A minibinder against a 3D domain-containing protein from Paenibacillus

Target sequence: MVLPKPELPAKRVVEPADRAMPVLAPRLEQILETQKVTATGYTAGVESTGKTPKHPQYGITYSGVKVRRDKETVSTIAADPKLFPMGSILYIPGYGYGIVADTGSAIKGNKIDLYFPTTKQVYKEWGKKDVEVQVIKQGAGKCTEQMLAELSKAIDVYKTVPDSWLDKAI

Starting binder sequence: QKKEFGMSGYFEDKNGKDIGPIEFEPQEIENEEDLLEFMIRMLEQVLEKVPLSPENREDVREEIEELREELEEVRQ

Predicted structure:
């Protein structure tokens, strides 16, 4: 057999927290790497950003897209771009799919910050946890509204990120 | 129902320059009263440490007052 691409059975890792999620975790062959991180939560509010809804940049991430929390498709997250370049797509057990769209000076190394609309939701839904995230796409350095819309639509239809989406140039 | 909880803020000065994070002390929160108290303390630190515009300072003060009213209701 000359240089065949092995076709492994599609197999998903199902963790207890994933049983309640409205999306499917990635298949093993989609996972580029796993990374243990400390994940906290943040909001767009003045408590996290010093901005109120009156501010022209309210809810706008470092990459320029608007913050988004959607369990059923994809959410924007903050990470260290040296470890997770903008546009990287992660699966975060208990949170769902996240795309790296944001950063901050306190977000370095193996720390990520998960967007939630309110501080009460950070407390109720997450708090602060160490998790193993699954990287399925390494970002090219940008995250755009078009990327969000296309990824969101794909996950809405397939309940996961389809391989055809991952093969596309971003 | 004790849960470790912590947040960081990412702020800019009036010129748009990053003034770095303000780390809000990690703490274990057991109930809604503890959460409301933490949220108030978090905003008080923003007022103290972040060079907000006068309008934004007033907005933060109004939010603190709303949280204090909510806290009073929870304590009844």
């Amino acid at each position: 057999m000359v240089l065949p691409k092995p076709e492994l059975p599609a197999k998903r890792v199902v963790e207890p927290a994933d049983r309640a999620m409205p999306v499917l975790a990635p298949r093993l062959e989609q996972i580029l790497e796993t990374q243990k991180v400390t994940a906290t939560g943040y909001t767009a509010g003045v408590e996290s950003t010093g901005k109120t809804p009156k501010h022209p940049q309210y809810g706008i991430t470092y990459s320029g897209v608007k913050v988004r929390r959607d369990k059923e498709t994809v959410s924007t997250i903050a990470a260290d771009p040296k470890l997770f370049p903008m546009g990287s797509i992660l699966y975060i057990p208990g949170y769902g799919y996240g795309i790296v769209a944001d950063t901050g000076s306190a977000i370095k190394g193996n720390k990520i910050d998960l967007y939630f609309p309110t501080t009460k939701q950070v407390y109720k839904e997450w708090g602060k946890k160490d998790v193993e995230v699954q990287v399925i796409k390494q970002g090219a350095g940008k995250c755009t509204e078009q990327m969000l819309a296309e990824l969101s639509k794909a996950i809405d239809v397939y309940k996961t990120v389809p391989d055809s989406w991952l093969d596309k140039a971003i | 129902q004790k849960k470790e909880f912590g947040m960081s803020g990412y702020f800019e000065d009036k010129n748009g320059k990053d003034i770095g994070p303000i780390e809000f002390e990690p703490q274990e929160i057991e109930n809604e009263e503890d959460l409301l108290e933490f949220m108030i303390r978090m905003l008080e630190q923003v007022l103290e440490k972040v060079p907000l515009s006068p309008e934004n300072r007033e907005d933060v003060r109004e939010e603190i007052e709303e949280l204090r009213e909510e806290l009073e209701e929870v304590r009844q």

All structures and outcomes here are computed rather than measured, with each effect inferred by comparing predicted interfaces.

The first candidate makes two replacements in the binder's second helix, Glu63Arg and Glu70Leu, and ranks worse than the starting design, which remains the baseline. Glu63 sits near the like-charged target Glu47, while Glu70 forms a salt bridge with target Lys120. Losing that bridge may outweigh any relief of repulsion, but the altered binder cannot be placed reliably, so contacts cannot settle the cause.

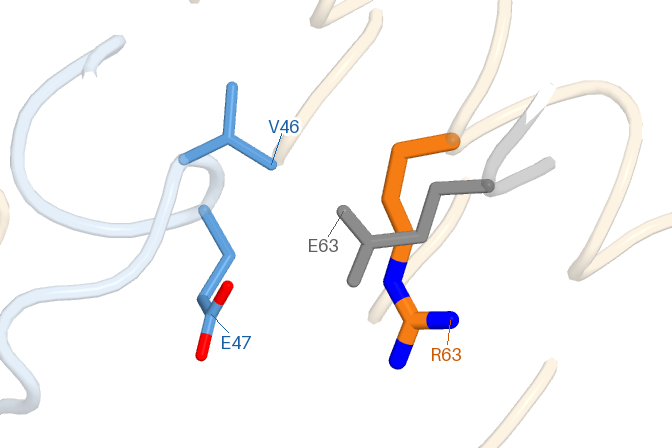
Glu63Arg beside target Val46 and Glu47, with the old side chain gray, the new one orange and target residues blue. Each close-up shows one of several predicted models, with close polar atoms joined by dashes; a bond that most other predictions lack is treated as absent in the text.

Glu23His, in the binder's second strand, leaves predicted affinity about the same and is not kept. The glutamate has no consistent partner and the histidine only grazes target Ala106, so little is exchanged.

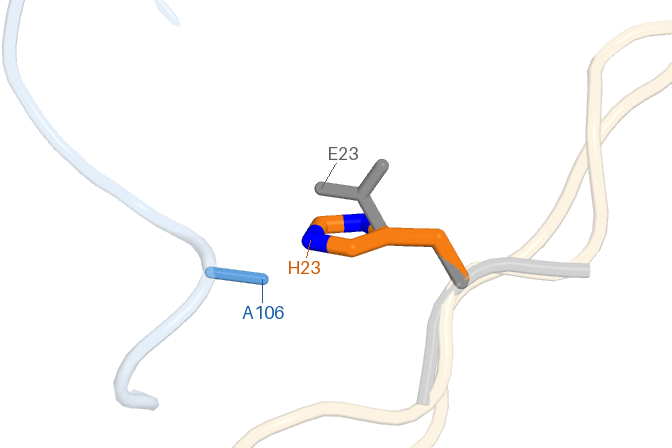
Glu23His near target Ala106.

Phe5Ile and Phe11Tyr, both in the first strand, are together predicted to improve binding and enter the baseline. Ile5 keeps the phenylalanine's packing against target Val122 and Tyr123 but gives up Thr119 and Gly127. Tyr11 still lies along target Ser48, Thr49 and Gly50, and now also meets Glu47, hydrogen bonding to its backbone. Binder Gly6 gains backbone hydrogen bonds with target Gly41 and Gly127, and binder Met7 reaches target Val122. The strand seems to seat more closely, though neither replacement can be credited alone.

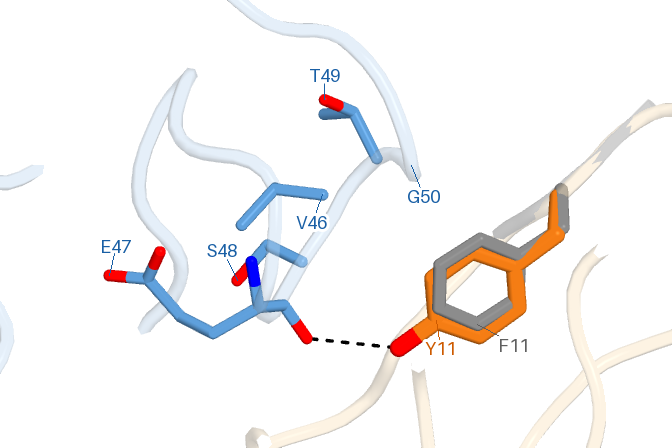
Phe11Tyr with the target stretch from Val46 to Gly50.

Tyr10Ser, on the same strand, brings a predicted gain and is carried forward. The tyrosine rests against target Gly104, Ala106 and Ile107 and hydrogen bonds to Asp113. Serine retains the Gly104 contact and the main-chain bond with target Ser48, trading the rest for hydrogen bonds to the backbone of target Ser105 and Ala106. A short hydroxyl side chain probably suits the exposed peptide groups of this loop better than a bulky ring does.

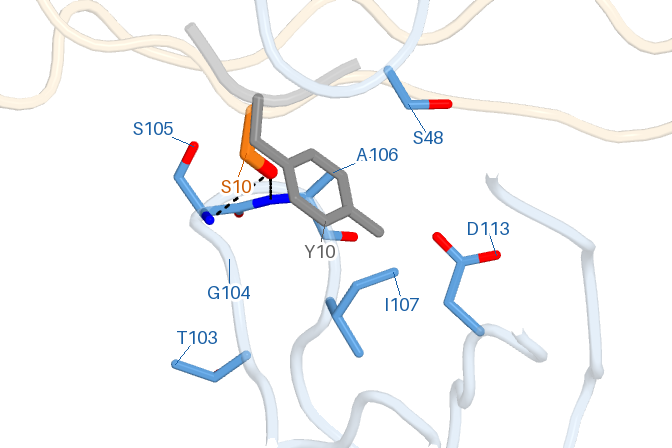
Tyr10Ser among target Ser48, Gly104 to Ile107, and Asp113.

With Asp59Glu in the second helix, the ranking hardly moves, and the aspartate stays. Either acid forms a salt bridge with target Lys54. The longer one adds packing against target Thr52, while binder Glu55 loses its packing against that lysine, perhaps an even trade.

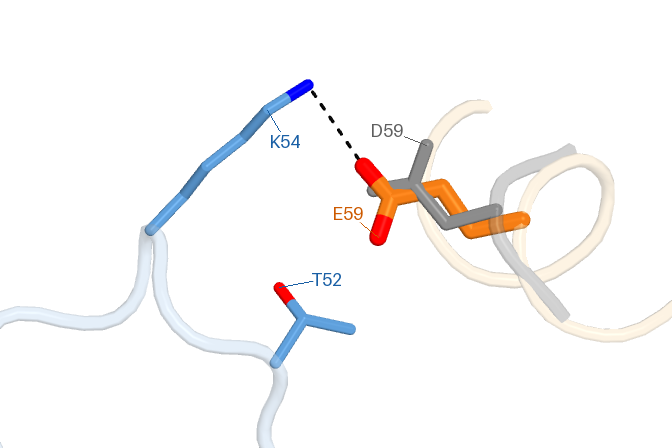
Asp59Glu with target Thr52 and Lys54.

The next candidate combines Lys3Glu in the first strand with Ile29Met in the third, and predicted affinity falls sharply, so both are discarded. Lys3 lies against target Tyr123 and hydrogen bonds to the backbone of Tyr123 and Lys124. Glutamate cannot donate those bonds and scarcely reaches the tyrosine, whereas Met29 still packs against it. Losing the lysine is the likelier cause, although the two are not separated here.

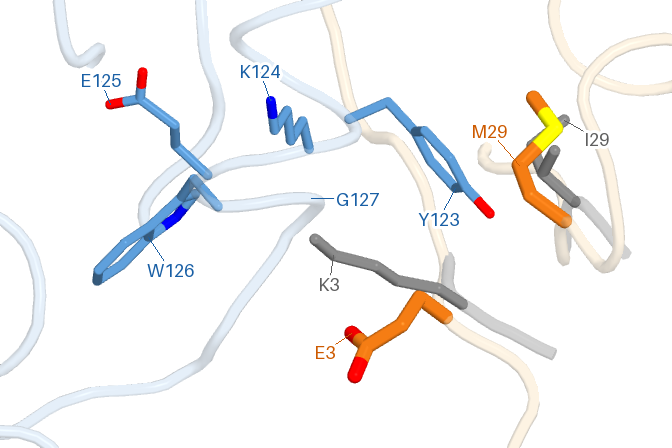
Lys3Glu and Ile29Met beside target Tyr123 to Gly127.

Leu43Tyr, in the first helix, ranks far worse than the baseline and is dropped. Leucine rests against target Glu47; tyrosine does too, adding a hydrogen bond to it and a contact with target Val46. Elsewhere, however, binder Met7 loses target Val122, and the binder's own Val46 loses target Glu47. The larger ring may gain its contacts by disturbing the fit around it.

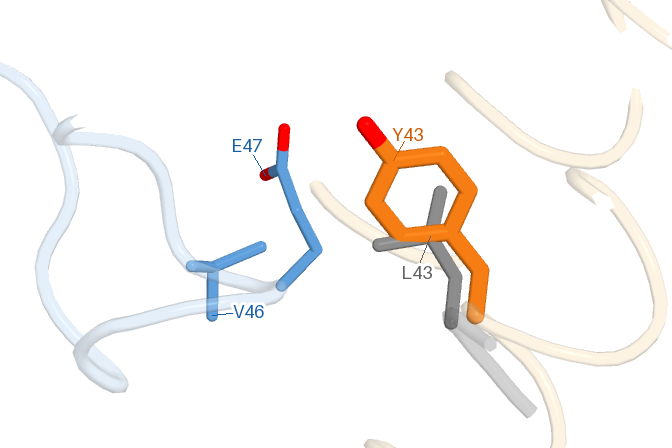
Leu43Tyr with target Val46 and Glu47.

Leu52Thr, in the loop between the helices, is predicted to impair binding, so leucine remains. It covers target Gly50, which the shorter threonine hardly reaches. Binder Asn56 gains a hydrogen bond to that glycine's backbone but loses packing against target Thr52, as binder Glu55 does against target Lys54. Nonpolar bulk here may steady this whole edge.

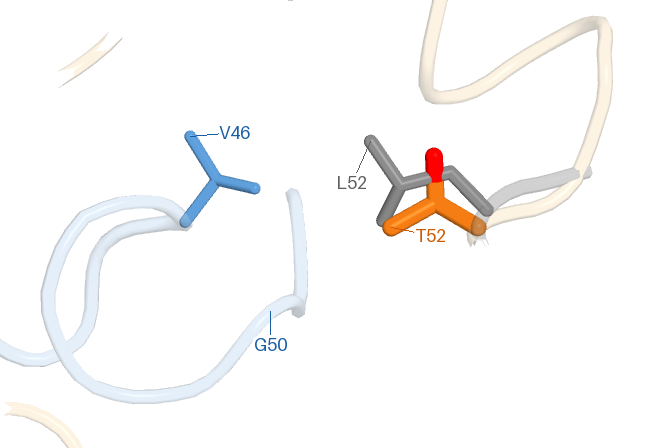
Leu52Thr near target Val46 and Gly50.

Ile29Val, alone in the third strand, gives a predicted loss and is set aside. Both side chains meet target Tyr123, and the valine variant even adds a backbone hydrogen bond to it. The contacts do not explain this result.

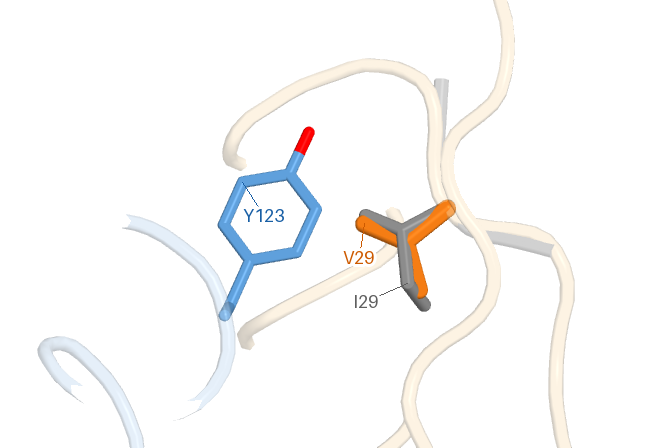
Ile29Val against target Tyr123.

Predicted affinity rises with Val60Thr in the second helix, which joins the baseline. Valine packs against target Val46, whereas the similarly shaped but polar threonine only brushes it. The new contacts appear on the first strand, where binder Glu4 forms a salt bridge with target Lys128, Met7 meets target Gly41, and Ser8 hydrogen bonds to target Asp113. The benefit may therefore be indirect, through a shift in how the binder sits.

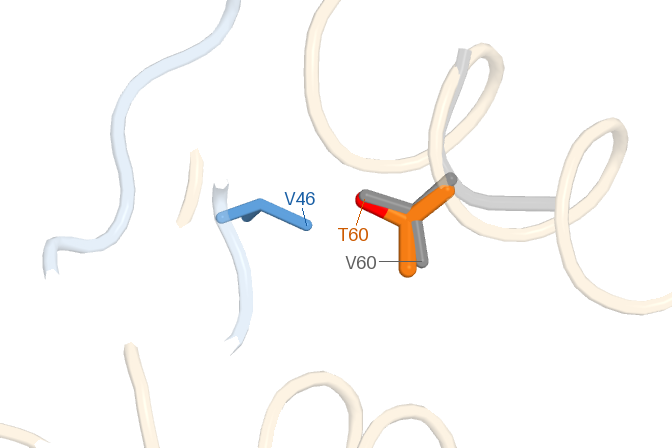
Val60Thr beside target Val46.

Gly6Ala in the first strand and Leu35Val in the first helix produce a large predicted loss, and neither is kept. Gly6 makes backbone hydrogen bonds with target Gly41 and Gly127. Alanine keeps only the former and presses against target Lys128, which loses its contacts with binder Glu4 and Pro26. Val35 still meets target Lys120 and Tyr123, as leucine does. Despite some gains elsewhere, the added methyl plausibly wedges the strand away, though the valine may contribute.

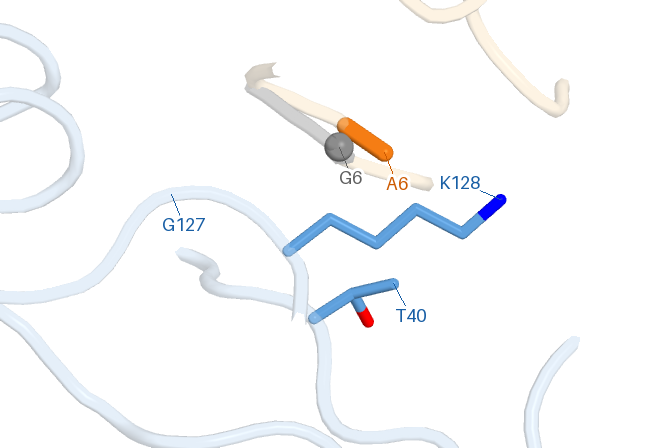
Gly6Ala among target Thr40, Gly127 and Lys128.

A candidate carrying Pro21Ser and Glu23His in the second strand ranks better and becomes the baseline. Serine preserves the proline's packing against target Ser105 and Ala106, and neighbouring binder Gly20 gains a backbone hydrogen bond to Ser105. Glu23 by now has a salt bridge with target Lys111; histidine replaces it with a hydrogen bond and also rests on target Ala106. Since Glu23His alone is neutral on the starting design, removing the rigid proline may help the strand settle, but the intervening replacements could matter too.

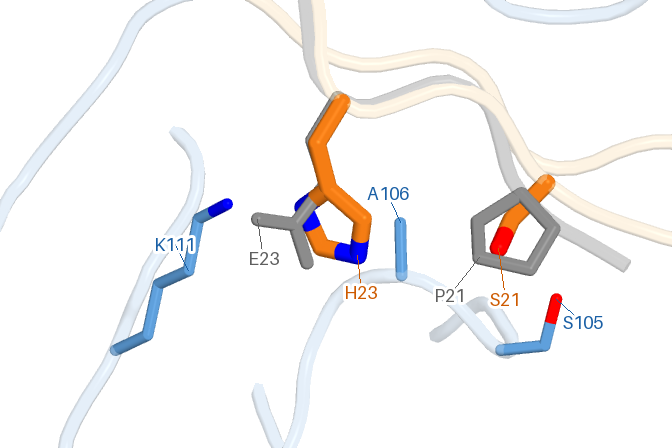
Pro21Ser and Glu23His with target Ser105, Ala106 and Lys111.

Pairing Ile29Val with Glu65Arg in the second helix makes no appreciable difference to predicted binding, and the baseline stands. Valine reproduces the isoleucine's packing and backbone hydrogen bond with target Tyr123, while binder position 65 has no lasting target contact with either charge.

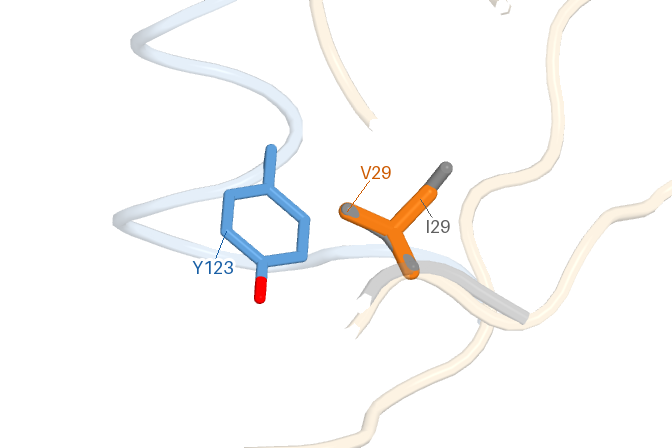
Ile29Val next to target Tyr123.

Ser10Gly in the first strand, with Glu32Arg in the first helix, makes a much poorer predicted binder that is not retained. Glycine keeps the main-chain bond to target Ser48 but loses the serine's hold on target Gly104, Ser105 and Ala106. Along the strand, binder Glu4 loses its bonds to target Lys128, and Gly6 its bond to target Gly127. Glu32 only skims target Lys120, and arginine finds no stable partner. The missing hydroxyl and a more flexible strand could explain this, though a positive charge near that lysine may also hurt.

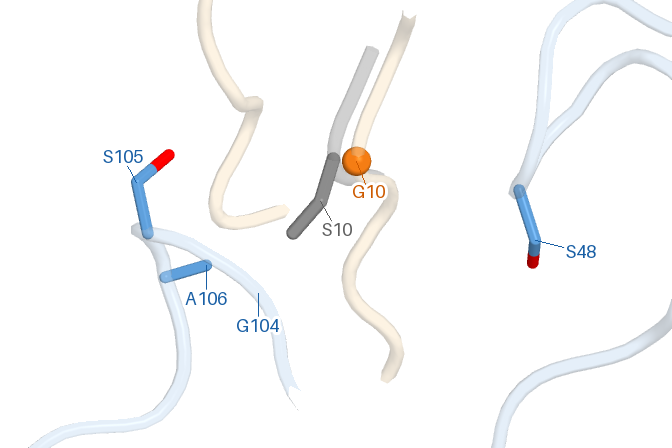
Ser10Gly with target Ser48 and Gly104 to Ala106.

Glu25Thr, in a loop, together with Ile29Val ranks about level with the baseline and is not adopted. Neither residue at binder position 25 engages the target consistently, and valine again preserves the contacts with target Tyr123. Valine thus appears tolerated in these later pairings, despite its earlier loss alone.

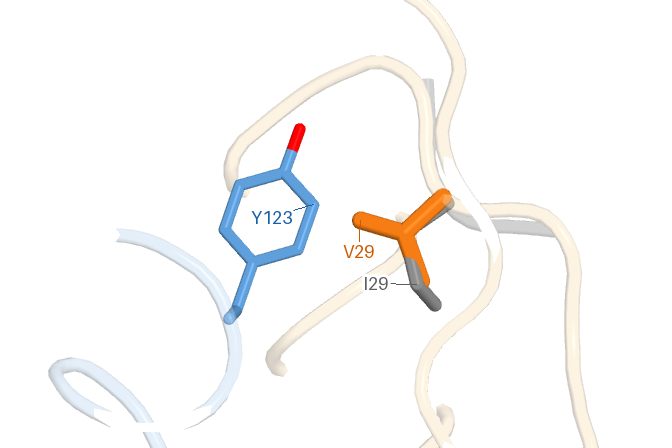
Ile29Val and the ring of target Tyr123.

Asp18Met in a loop and Glu55Asp in the second helix are predicted to impair binding and are left out. Methionine swaps the aspartate's hydrogen bond to target Ser105 for simple packing, and Asp55, one carbon shorter than glutamate, loses the salt bridge with target Lys54. Either lost polar contact could be responsible.

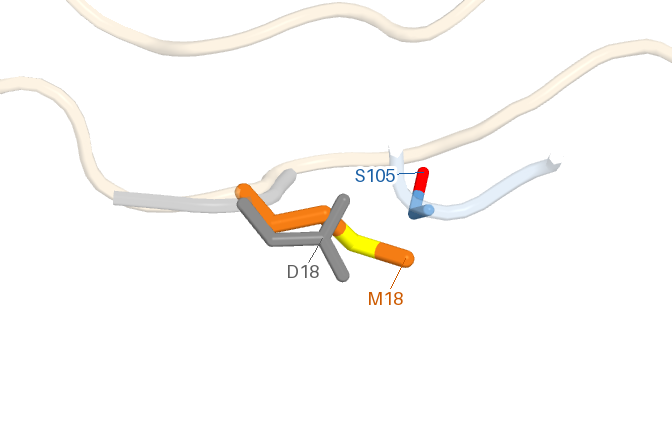
Asp18Met beside target Ser105.

The best design overall carries Phe5Ile, Tyr10Ser, Phe11Tyr, Pro21Ser, Glu23His and Val60Thr. It ranks far better than the start, and its interface is predicted with confidence.

Final binder sequence: QKKEIGMSGSYEDKNGKDIGSIHFEPQEIENEEDLLEFMIRMLEQVLEKVPLSPENREDTREEIEELREELEEVRQ

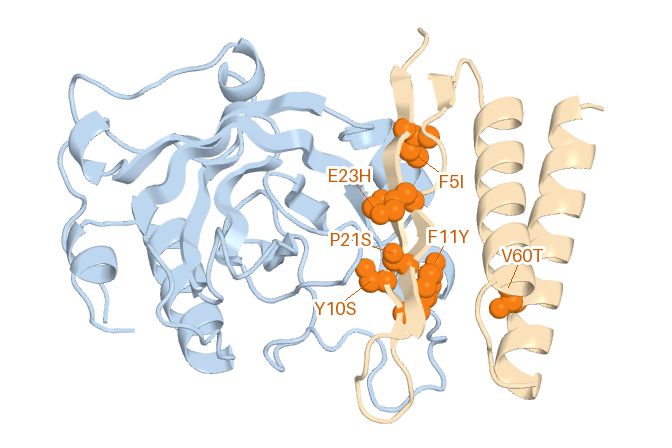
The whole final complex, with the target pale blue, the binder pale orange and side chains that differ from the start as orange spheres.

For this target, the predictions favor a first strand lying close enough to make backbone hydrogen bonds with target Gly41, Ser48, Gly127 and Lys128. On the binder, that goes with a lysine donor at position 3, an acid at 4, nonpolar side chains at 5 and 7, glycine at 6, a small hydroxyl at 10 and tyrosine at 11. Of these, only position 10 is tested on its own. Binder Asp18, Ser21 and His23 extend the interface over target Ser105, Ala106 and Lys111, and nothing tried improves on Ile29 against target Tyr123.

Around the helices, the predictions favor leucines at binder positions 43 and 52, threonine at 60, acids at 55 and 59 that reach target Lys54, and probably an acid at 70 for target Lys120. They argue against crowding positions 6 and 43, trimming 10 to glycine or 52 to threonine, and reversing the charge at 3. An added hydrogen bond is not expected to pay if the surrounding packing loosens.